# A nanobody against a Streptomyces EthD family reductase

The target is an EthD family reductase from Streptomyces, or possibly one domain of it. The site is mostly helical, mixing acidic and basic side chains with small hydrophobic surfaces.

Target sequence: MHRIVVEYFGPADPDAFDARYRDEHVALVRAIPGLVDFHLSHPRGLRGVTPYLVAEMSFADEDAVATALRSAELAEAREHAAGFEVASTALYTSSPRQP

Starting nanobody: QVQLQESGGGLVQAGGSLRLSCAASGTDLSRYVTGWYRQAPGKERELVAGITRYGRTNYADSVKSRFTISRDNAKNTVYLQMNSLKPEDTAVYYCAAFSVGSAADSYWGQGTQVTVSS

Backbone model:
């Protein structure tokens, strides 16, 4: 599985952020072509800087990730996410493997 | 000025079908991402089905293959066809429309009750 991951740090209003994510952003993410799985977590910090919300989107292979990254649907989700009042975000791809 | 009005809810036996309608006034729905959401007692509101401005549809896993969202731009209306209904589909169903980018425009209907008896 290959992933697109978004981390959101320091929302100005965590309850408002969660509500808008649930009520609006999820609909945009689910429309992304090739999406196999979509998981959310609110991590708890153990050491270092911890994001408030982690969104993990899984795809079958690297070509599916590339197609998703070029899609109008992902661009629309990104445009919507730019309206969140957060301190910062991180966006990256990740392809976990056994060591 | 924008108003969303749901209709088509009611009481139906398990295995039955309902068609929900969401008629919009004061705007053109094709400018928005629209969706159907539901909320059962004691639960958070969840997205059931969505349709993008470009017409791409998506569904929650729990309703996939049983529910179909569609949009009729000429009637400025979004529909939810619900087939093979189960008691766990019982909820208040809401229509919502929202703009992309700035979070200023988000509109919700008042909800319509769907009750599926066993």
């Amino acid at each position: 599985m290959h992933r697109i991951v978004v981390e959101y740090f320091g929302p100005a209003d965590p309850d408002a952020f969660d509500a808008r994510y649930r009520d609006e952003h999820v609909a945009l993410v689910r429309a992304i072509p090739g999406l196999v799985d979509f998981h959310l977590s609110h991590p708890r910090g153990l050491r270092g800087v911890t994001p408030y919300l982690v969104a993990e989107m899984s795809f079958a292979d690297e070509d599916a990730v590339a197609t998703a990254l070029r899609s109008a649907e992902l661009a629309e989700a990104r445009e919507h996410a730019a309206g969140f009042e957060v301190a910062s975000t991180a966006l990256y791809t990740s392809s976990p493997r056994q060591p | 000025q924008v108003q969303l009005q749901e209709s088509g809810g009611g009481l139906v036996q398990a295995g039955g079908s309902l068609r929900l309608s969401c008629a919009a006034s004061g705007t053109d729905l094709s400018r928005y991402v629209t969706g159907w959401y539901r909320q059962a007692p004691g639960k958070e509101r969840e997205l059931v089905a969505g349709i993008t401005r470009y017409g791409r549809t998506n569904y929650a896993d729990s309703v996939k293959s049983r529910f179909t969202i569609s949009r009729d731009n000429a009637k400025n209306t979004v529909y939810l066809q619900m087939n093979s209904l189960k008691p766990e589909d019982t909820a208040v169903y809401y229509c919502a429309a929202f703009s992309v980018g700035s979070a200023a425009d988000s509109y919700w209907g008042q909800g319509t009750q769907v009750t599926v008896s066993s």

Numbering runs sequentially along each chain, with no antibody scheme. The site spans target residues R20 to P33 and A72 to H80. Each candidate swaps binder residues in the working design, the best so far, and is compared with it. All structures and outcomes here are computed predictions, not laboratory measurements.

## CDR3 and CDR1

The first candidate is A103S, at a CDR3 alanine with no steady hold on the target. The modelled interaction is unchanged. Serine finds no partner either, so alanine stays.

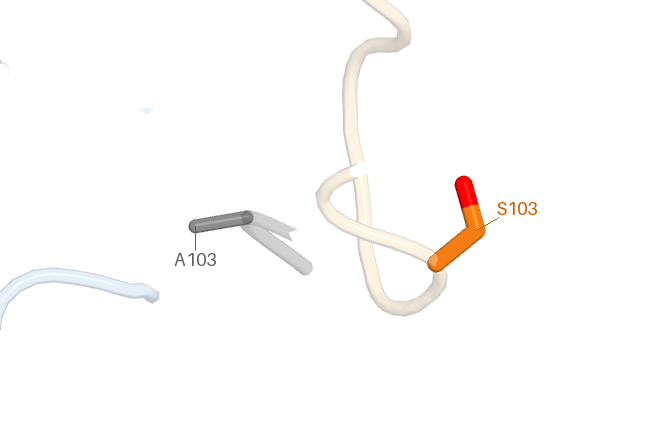
A103S, with the old binder laid onto the new pose, the old side chain gray and the new orange; target residues, blue elsewhere, are too distant to draw. Each close-up shows one of several predicted models, with close polar atoms joined by dashes; the discussion ignores those that don't recur across predictions.

V33T changes a CDR1 valine resting against target L28. The swap is expected to help and enters the working design. Threonine keeps that contact, and binder N58 now reaches target A31. A similar branched shape probably preserves the fit, though the hydroxyl's role is unclear.

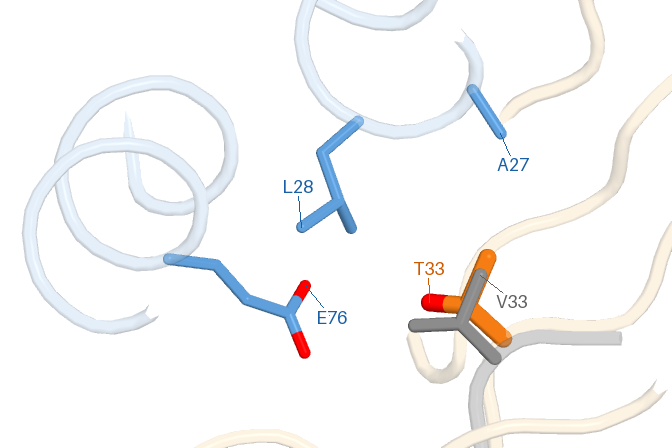
V33T with target A27, L28 and E76.

S106I replaces a CDR3 serine that grazes target E24. Predicted binding holds level, and serine stays. Isoleucine lies against target D23 and E24, but binder R56 and N58 lose contacts around target A31 and P33, perhaps cancelling any gain.

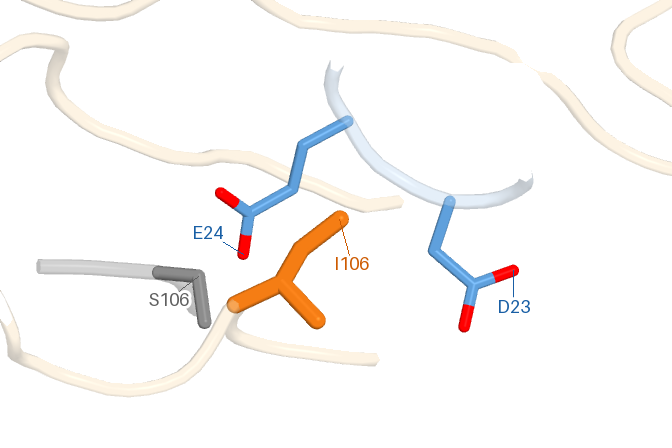
S106I with target D23 and E24.

## The CDR2 arginines

R53I and R56L come together. Binder R53 forms a salt bridge with target E76, while R56 hydrogen-bonds to the backbone of target A31 and touches P33 and E73. The candidate is a far poorer predicted binder and is dropped. No reliable pose emerges. Hydrophobic side chains plausibly suit this acidic neighbourhood badly, but the two effects cannot be separated.

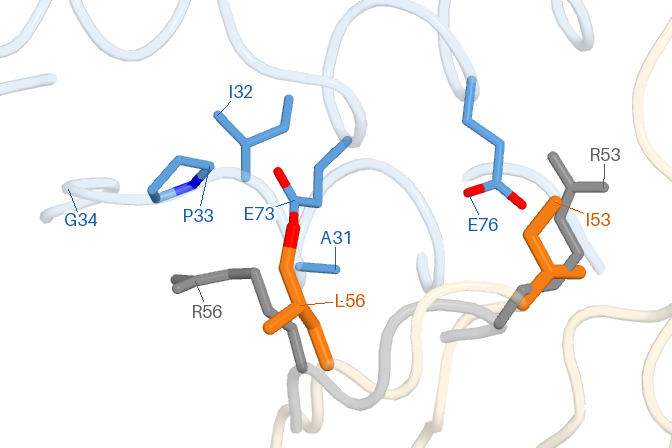
R56L and R53I with target A31, I32, P33, G34, E73 and E76.

## CDR3 between the helices

F98Q and G101E change a phenylalanine lying on target E24, A27 and L28, and a glycine just brushing target E79. The pair badly underperforms in silico, and neither is kept. The binder cannot be placed with confidence. Losing the ring could be responsible, as could putting an acid near E79.

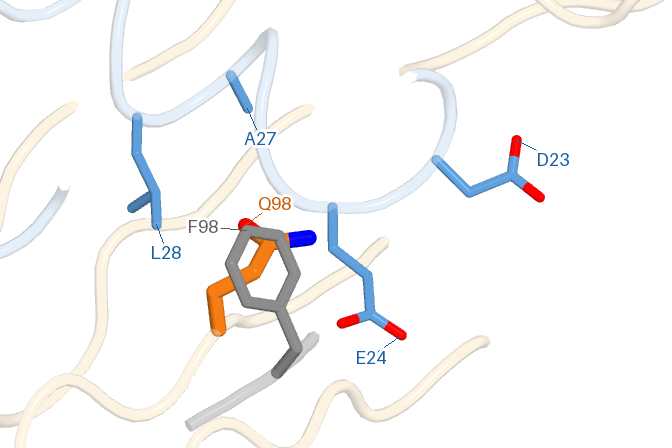
F98Q with target D23, E24, A27 and L28.

G101S changes that glycine alone. The modelled interaction gets stronger, and serine is carried forward. It still only skims target E79, but binder Y54 gains contact with target E76, and binder F98 with target H80. Serine is less flexible than glycine and may steady the loop.

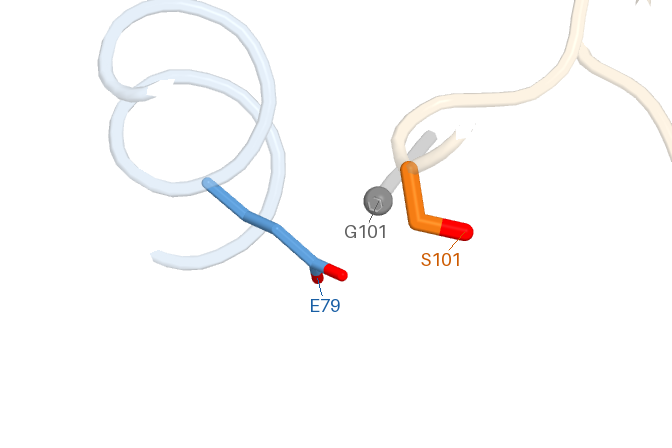
G101S with target E79.

## The charged flanks

Y54R and S106R act on separate loops. Binder Y54 rests on target A72 and E76, and S106 now hydrogen-bonds to target E24. This is a better predicted binder, so both swaps are adopted. R54 keeps A72 and forms a salt bridge with E76; R106 forms one with E24, despite the like charge of target R20 nearby. Charge pairing is the likely benefit, though this candidate cannot apportion it.

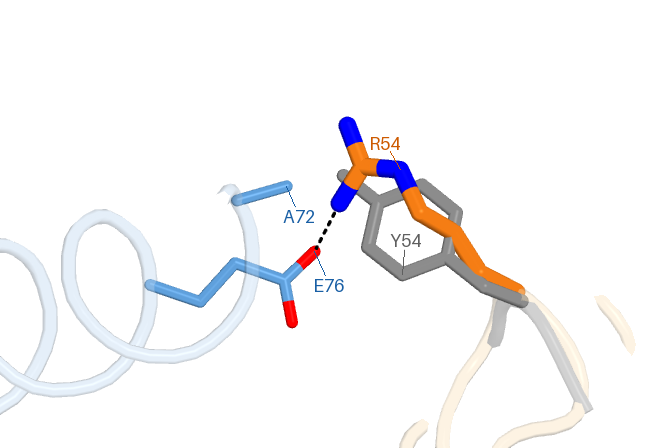
Y54R with target A72 and E76.

R54K alters that new CDR2 arginine, alongside N58V, whose asparagine hydrogen-bonds to the backbone of target A27 and touches R30. The candidate performs about equally in silico and is set aside. Lysine has no steady contact, valine lies on target R30 and A31, and binder R56 and F98 lose their links to target E73 and A27, respectively. Either these contacts are dispensable or valine's packing compensates.

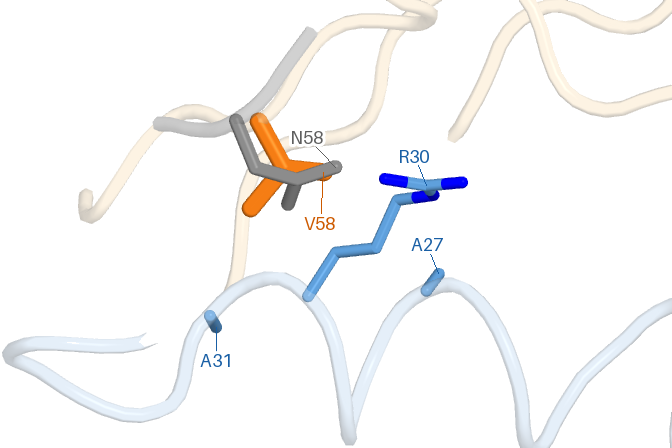
N58V with target A27, R30 and A31.

## CDR3 and the edge of CDR2

A103P replaces the alanine, by now marginally touching target R20. It outperforms the working design in silico and is kept. Proline makes no steady contact itself, but binder R106 shifts its packing from target E24 to R20 while keeping the salt bridge. Since serine made no difference earlier, proline's restraint on the backbone is a plausible cause.

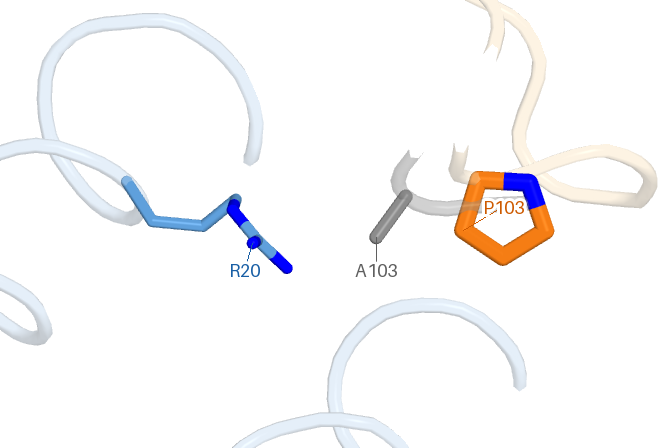
A103P with target R20.

V100H changes a CDR3 valine nestled among target L28, E76, E79 and H80. The modelled interaction gets weaker, so valine stays. Histidine trades packing on H80 for a hydrogen bond between their backbones, and binder R54 leaves target A72. The larger ring may displace the neighbouring loop.

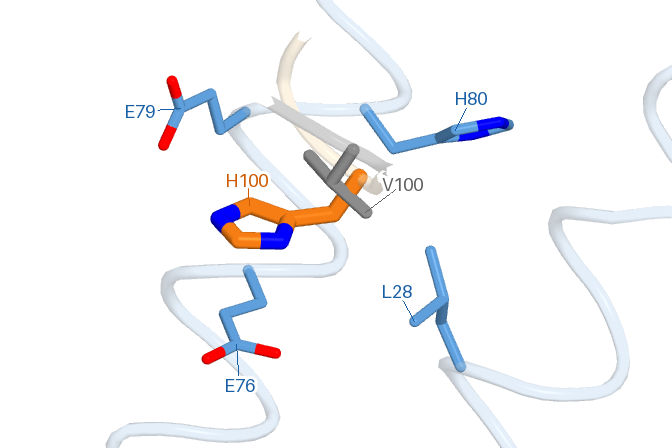
V100H with target L28, E76, E79 and H80.

Y59F removes the hydroxyl from a CDR2 tyrosine at the fringe of target R30. No change in binding is expected, and tyrosine remains. Phenylalanine is equally peripheral, suggesting the hydroxyl contributes little.

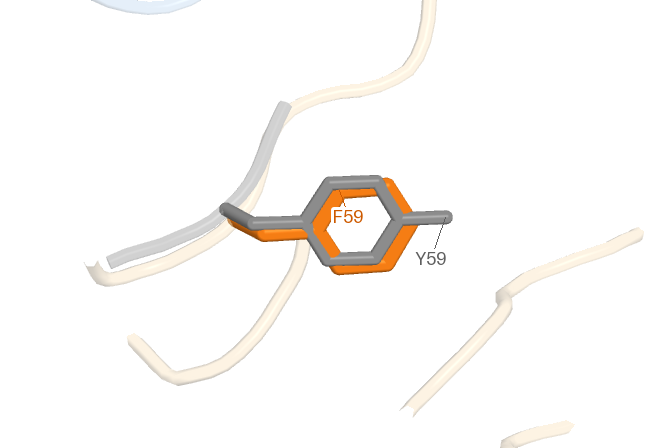
Y59F, with no target residue close enough to draw.

F98L puts leucine in place of the ring on target E24, A27 and L28. This is expected to hurt greatly and is rejected. Leucine touches target E24, L28 and H80 but misses A27, and binder N58 loses its backbone bond there. Hydrophobicity alone seems insufficient without the broad, flat ring.

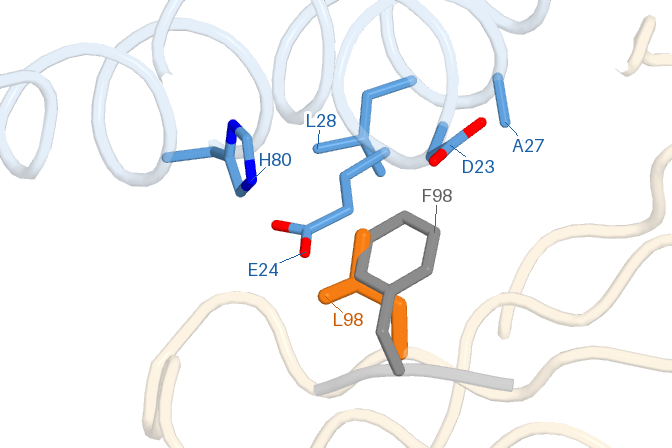
F98L with target D23, E24, A27, L28 and H80.

## CDR2 and the central patch

R53Q neutralizes an arginine paired with target E76. The prediction hardly moves, and arginine is retained. Glutamine scarcely reaches E76, but binder R54 also pairs with that acid, which may make the R53 bridge redundant.

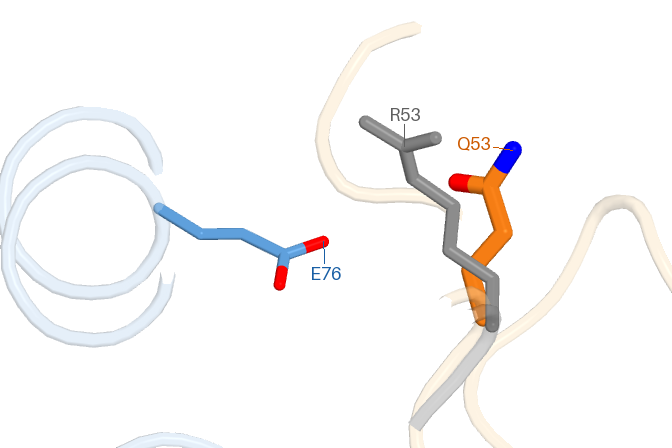
R53Q with target E76.

N58E and V100I change the asparagine at target A27 and R30, and the valine among target L28, E76, E79 and H80. The modelled interaction gets much weaker, and both are discarded. Isoleucine keeps valine's partners. Glutamate touches target R30 and A31 without a salt bridge, and binder L47 loses its backbone hydrogen bond to R30. That casts suspicion on glutamate without clearing isoleucine.

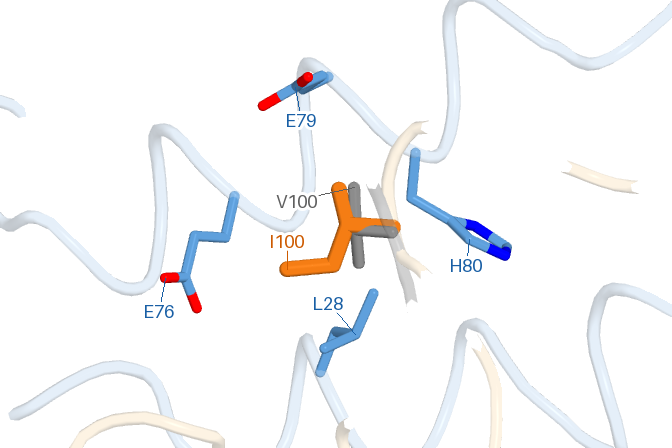
V100I with target L28, E76, E79 and H80.

F98K swaps the ring on target E24, A27 and L28 for lysine. The result is a much poorer predicted binder, and phenylalanine stays. There is no dependable pose. Although E24 is close, a flexible, charged chain probably cannot replace the ring's cover over A27 and L28.

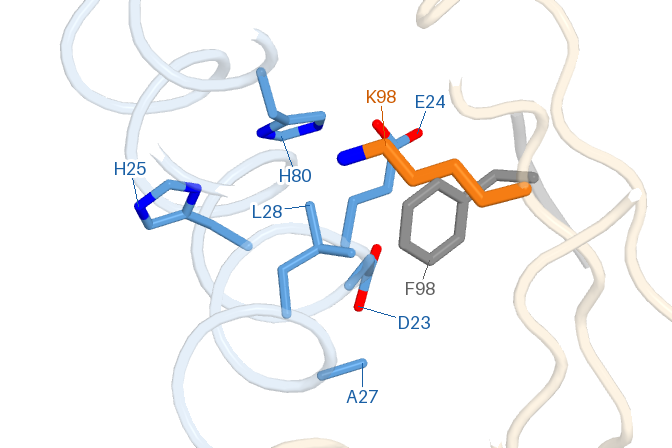
F98K, laid onto the earlier design's pose, with target D23, E24, H25, A27, L28 and H80.

N58D and Y59F pair the asparagine bonded to target A27 with the tyrosine bordering target R30. Together they are expected to hurt severely and are left behind. Aspartate touches R30 but loses the A27 bond, and a backbone bond to R30 appears at binder F59 while the one from L47 disappears. Y59F alone was neutral, so aspartate is the likely cause. Valine also gave up the A27 bond in a level candidate, so the charge looks more suspect than that loss.

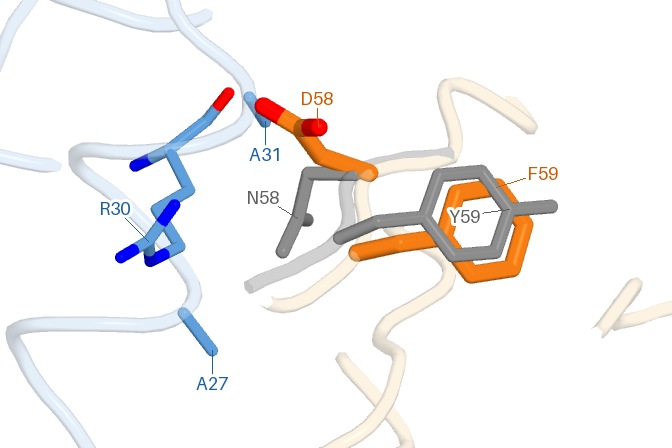
N58D and Y59F with target A27, R30 and A31.

## The two sides of CDR3

R106A trims the arginine that lies against target R20 and pairs with E24. It underperforms in silico, and arginine stays. Alanine hardly reaches E24, and binder R56 loses its bridge to target E73. New contacts from binder F98, S101 and P103 apparently cannot compensate.

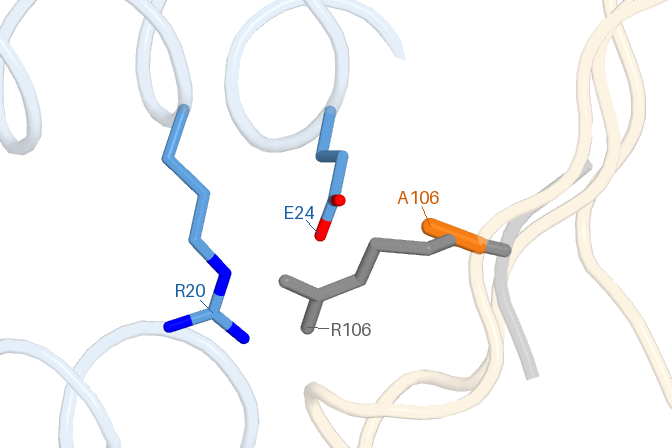
R106A with target R20 and E24.

R106I gives the same arginine a bulkier hydrophobic replacement. The modelled interaction gets far weaker, and the swap is rejected. Isoleucine again lies on target D23 and E24 but cannot pair with their charges. It matched serine earlier, so the drop probably reflects largely what arginine supplies.

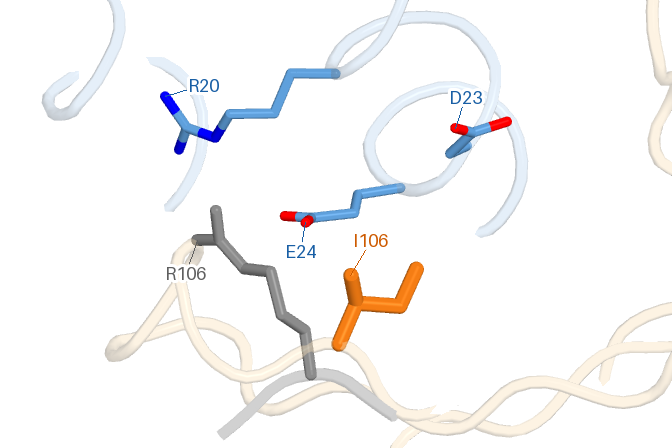
R106I with target R20, D23 and E24.

V100F enlarges the valine contacting target L28, E76, E79 and H80. This is a poorer predicted binder, so valine remains. Phenylalanine loses H80, while binder R54 leaves target A72 and binder N58 loses its bond to target A27. The resemblance to histidine suggests that a ring fits poorly here.

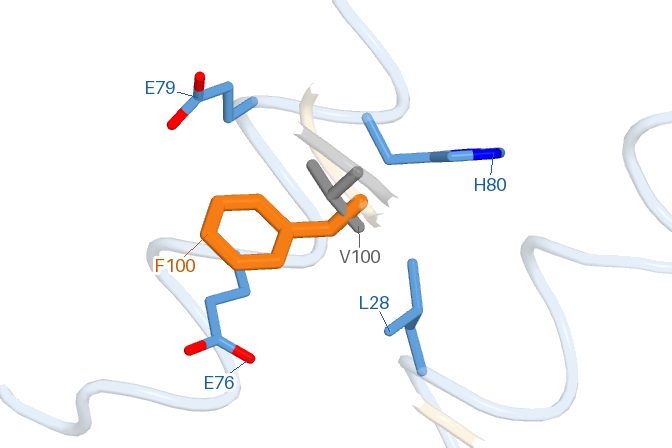
V100F with target L28, E76, E79 and H80.

## What this target wants

The best design carries V33T, Y54R, G101S, A103P and S106R. It is a far better predicted binder than the start, with a confidently modelled interface.

Final nanobody: QVQLQESGGGLVQAGGSLRLSCAASGTDLSRYTTGWYRQAPGKERELVAGITRRGRTNYADSVKSRFTISRDNAKNTVYLQMNSLKPEDTAVYYCAAFSVSSPADRYWGQGTQVTVSS

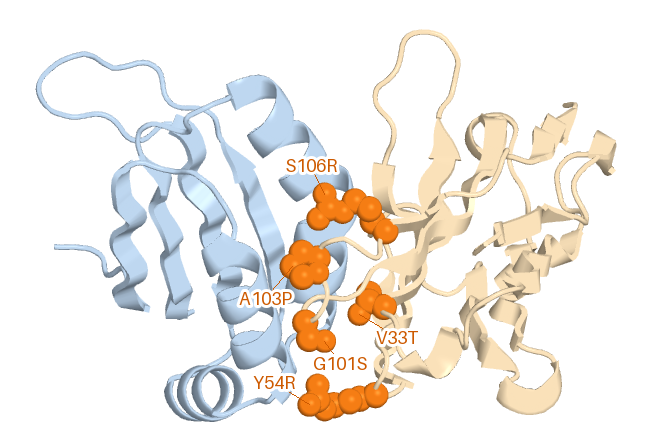
The final complex, with the target pale blue, the binder pale orange and side chains that differ from the start as orange spheres.

The predictions favor a hydrophobic centre: phenylalanine at binder 98 over target A27 and L28, compact valine at 100, and threonine at 33 beside L28. In CDR3, serine at 101 and proline at 103 are preferred, probably for shaping the loop.

Around that centre, they favor positive charge facing the target's acids, most clearly arginine at binder 106 against E24. The CDR2 arginines at 53, 54 and 56 face target E76 and E73, though not every bridge seems necessary. The framework contributes too, although no swap tests it: binder Y37, R45 and W108 meet target D23, E44 pairs with target R22, and L47 lies on target V26 and A27.

The predictions argue against replacing F98, placing a ring at 100, putting a hydrophobic residue in place of R106, or making 53 and 56 hydrophobic together. They also favor keeping 58 neutral, even though target R30 might seem to invite an acid.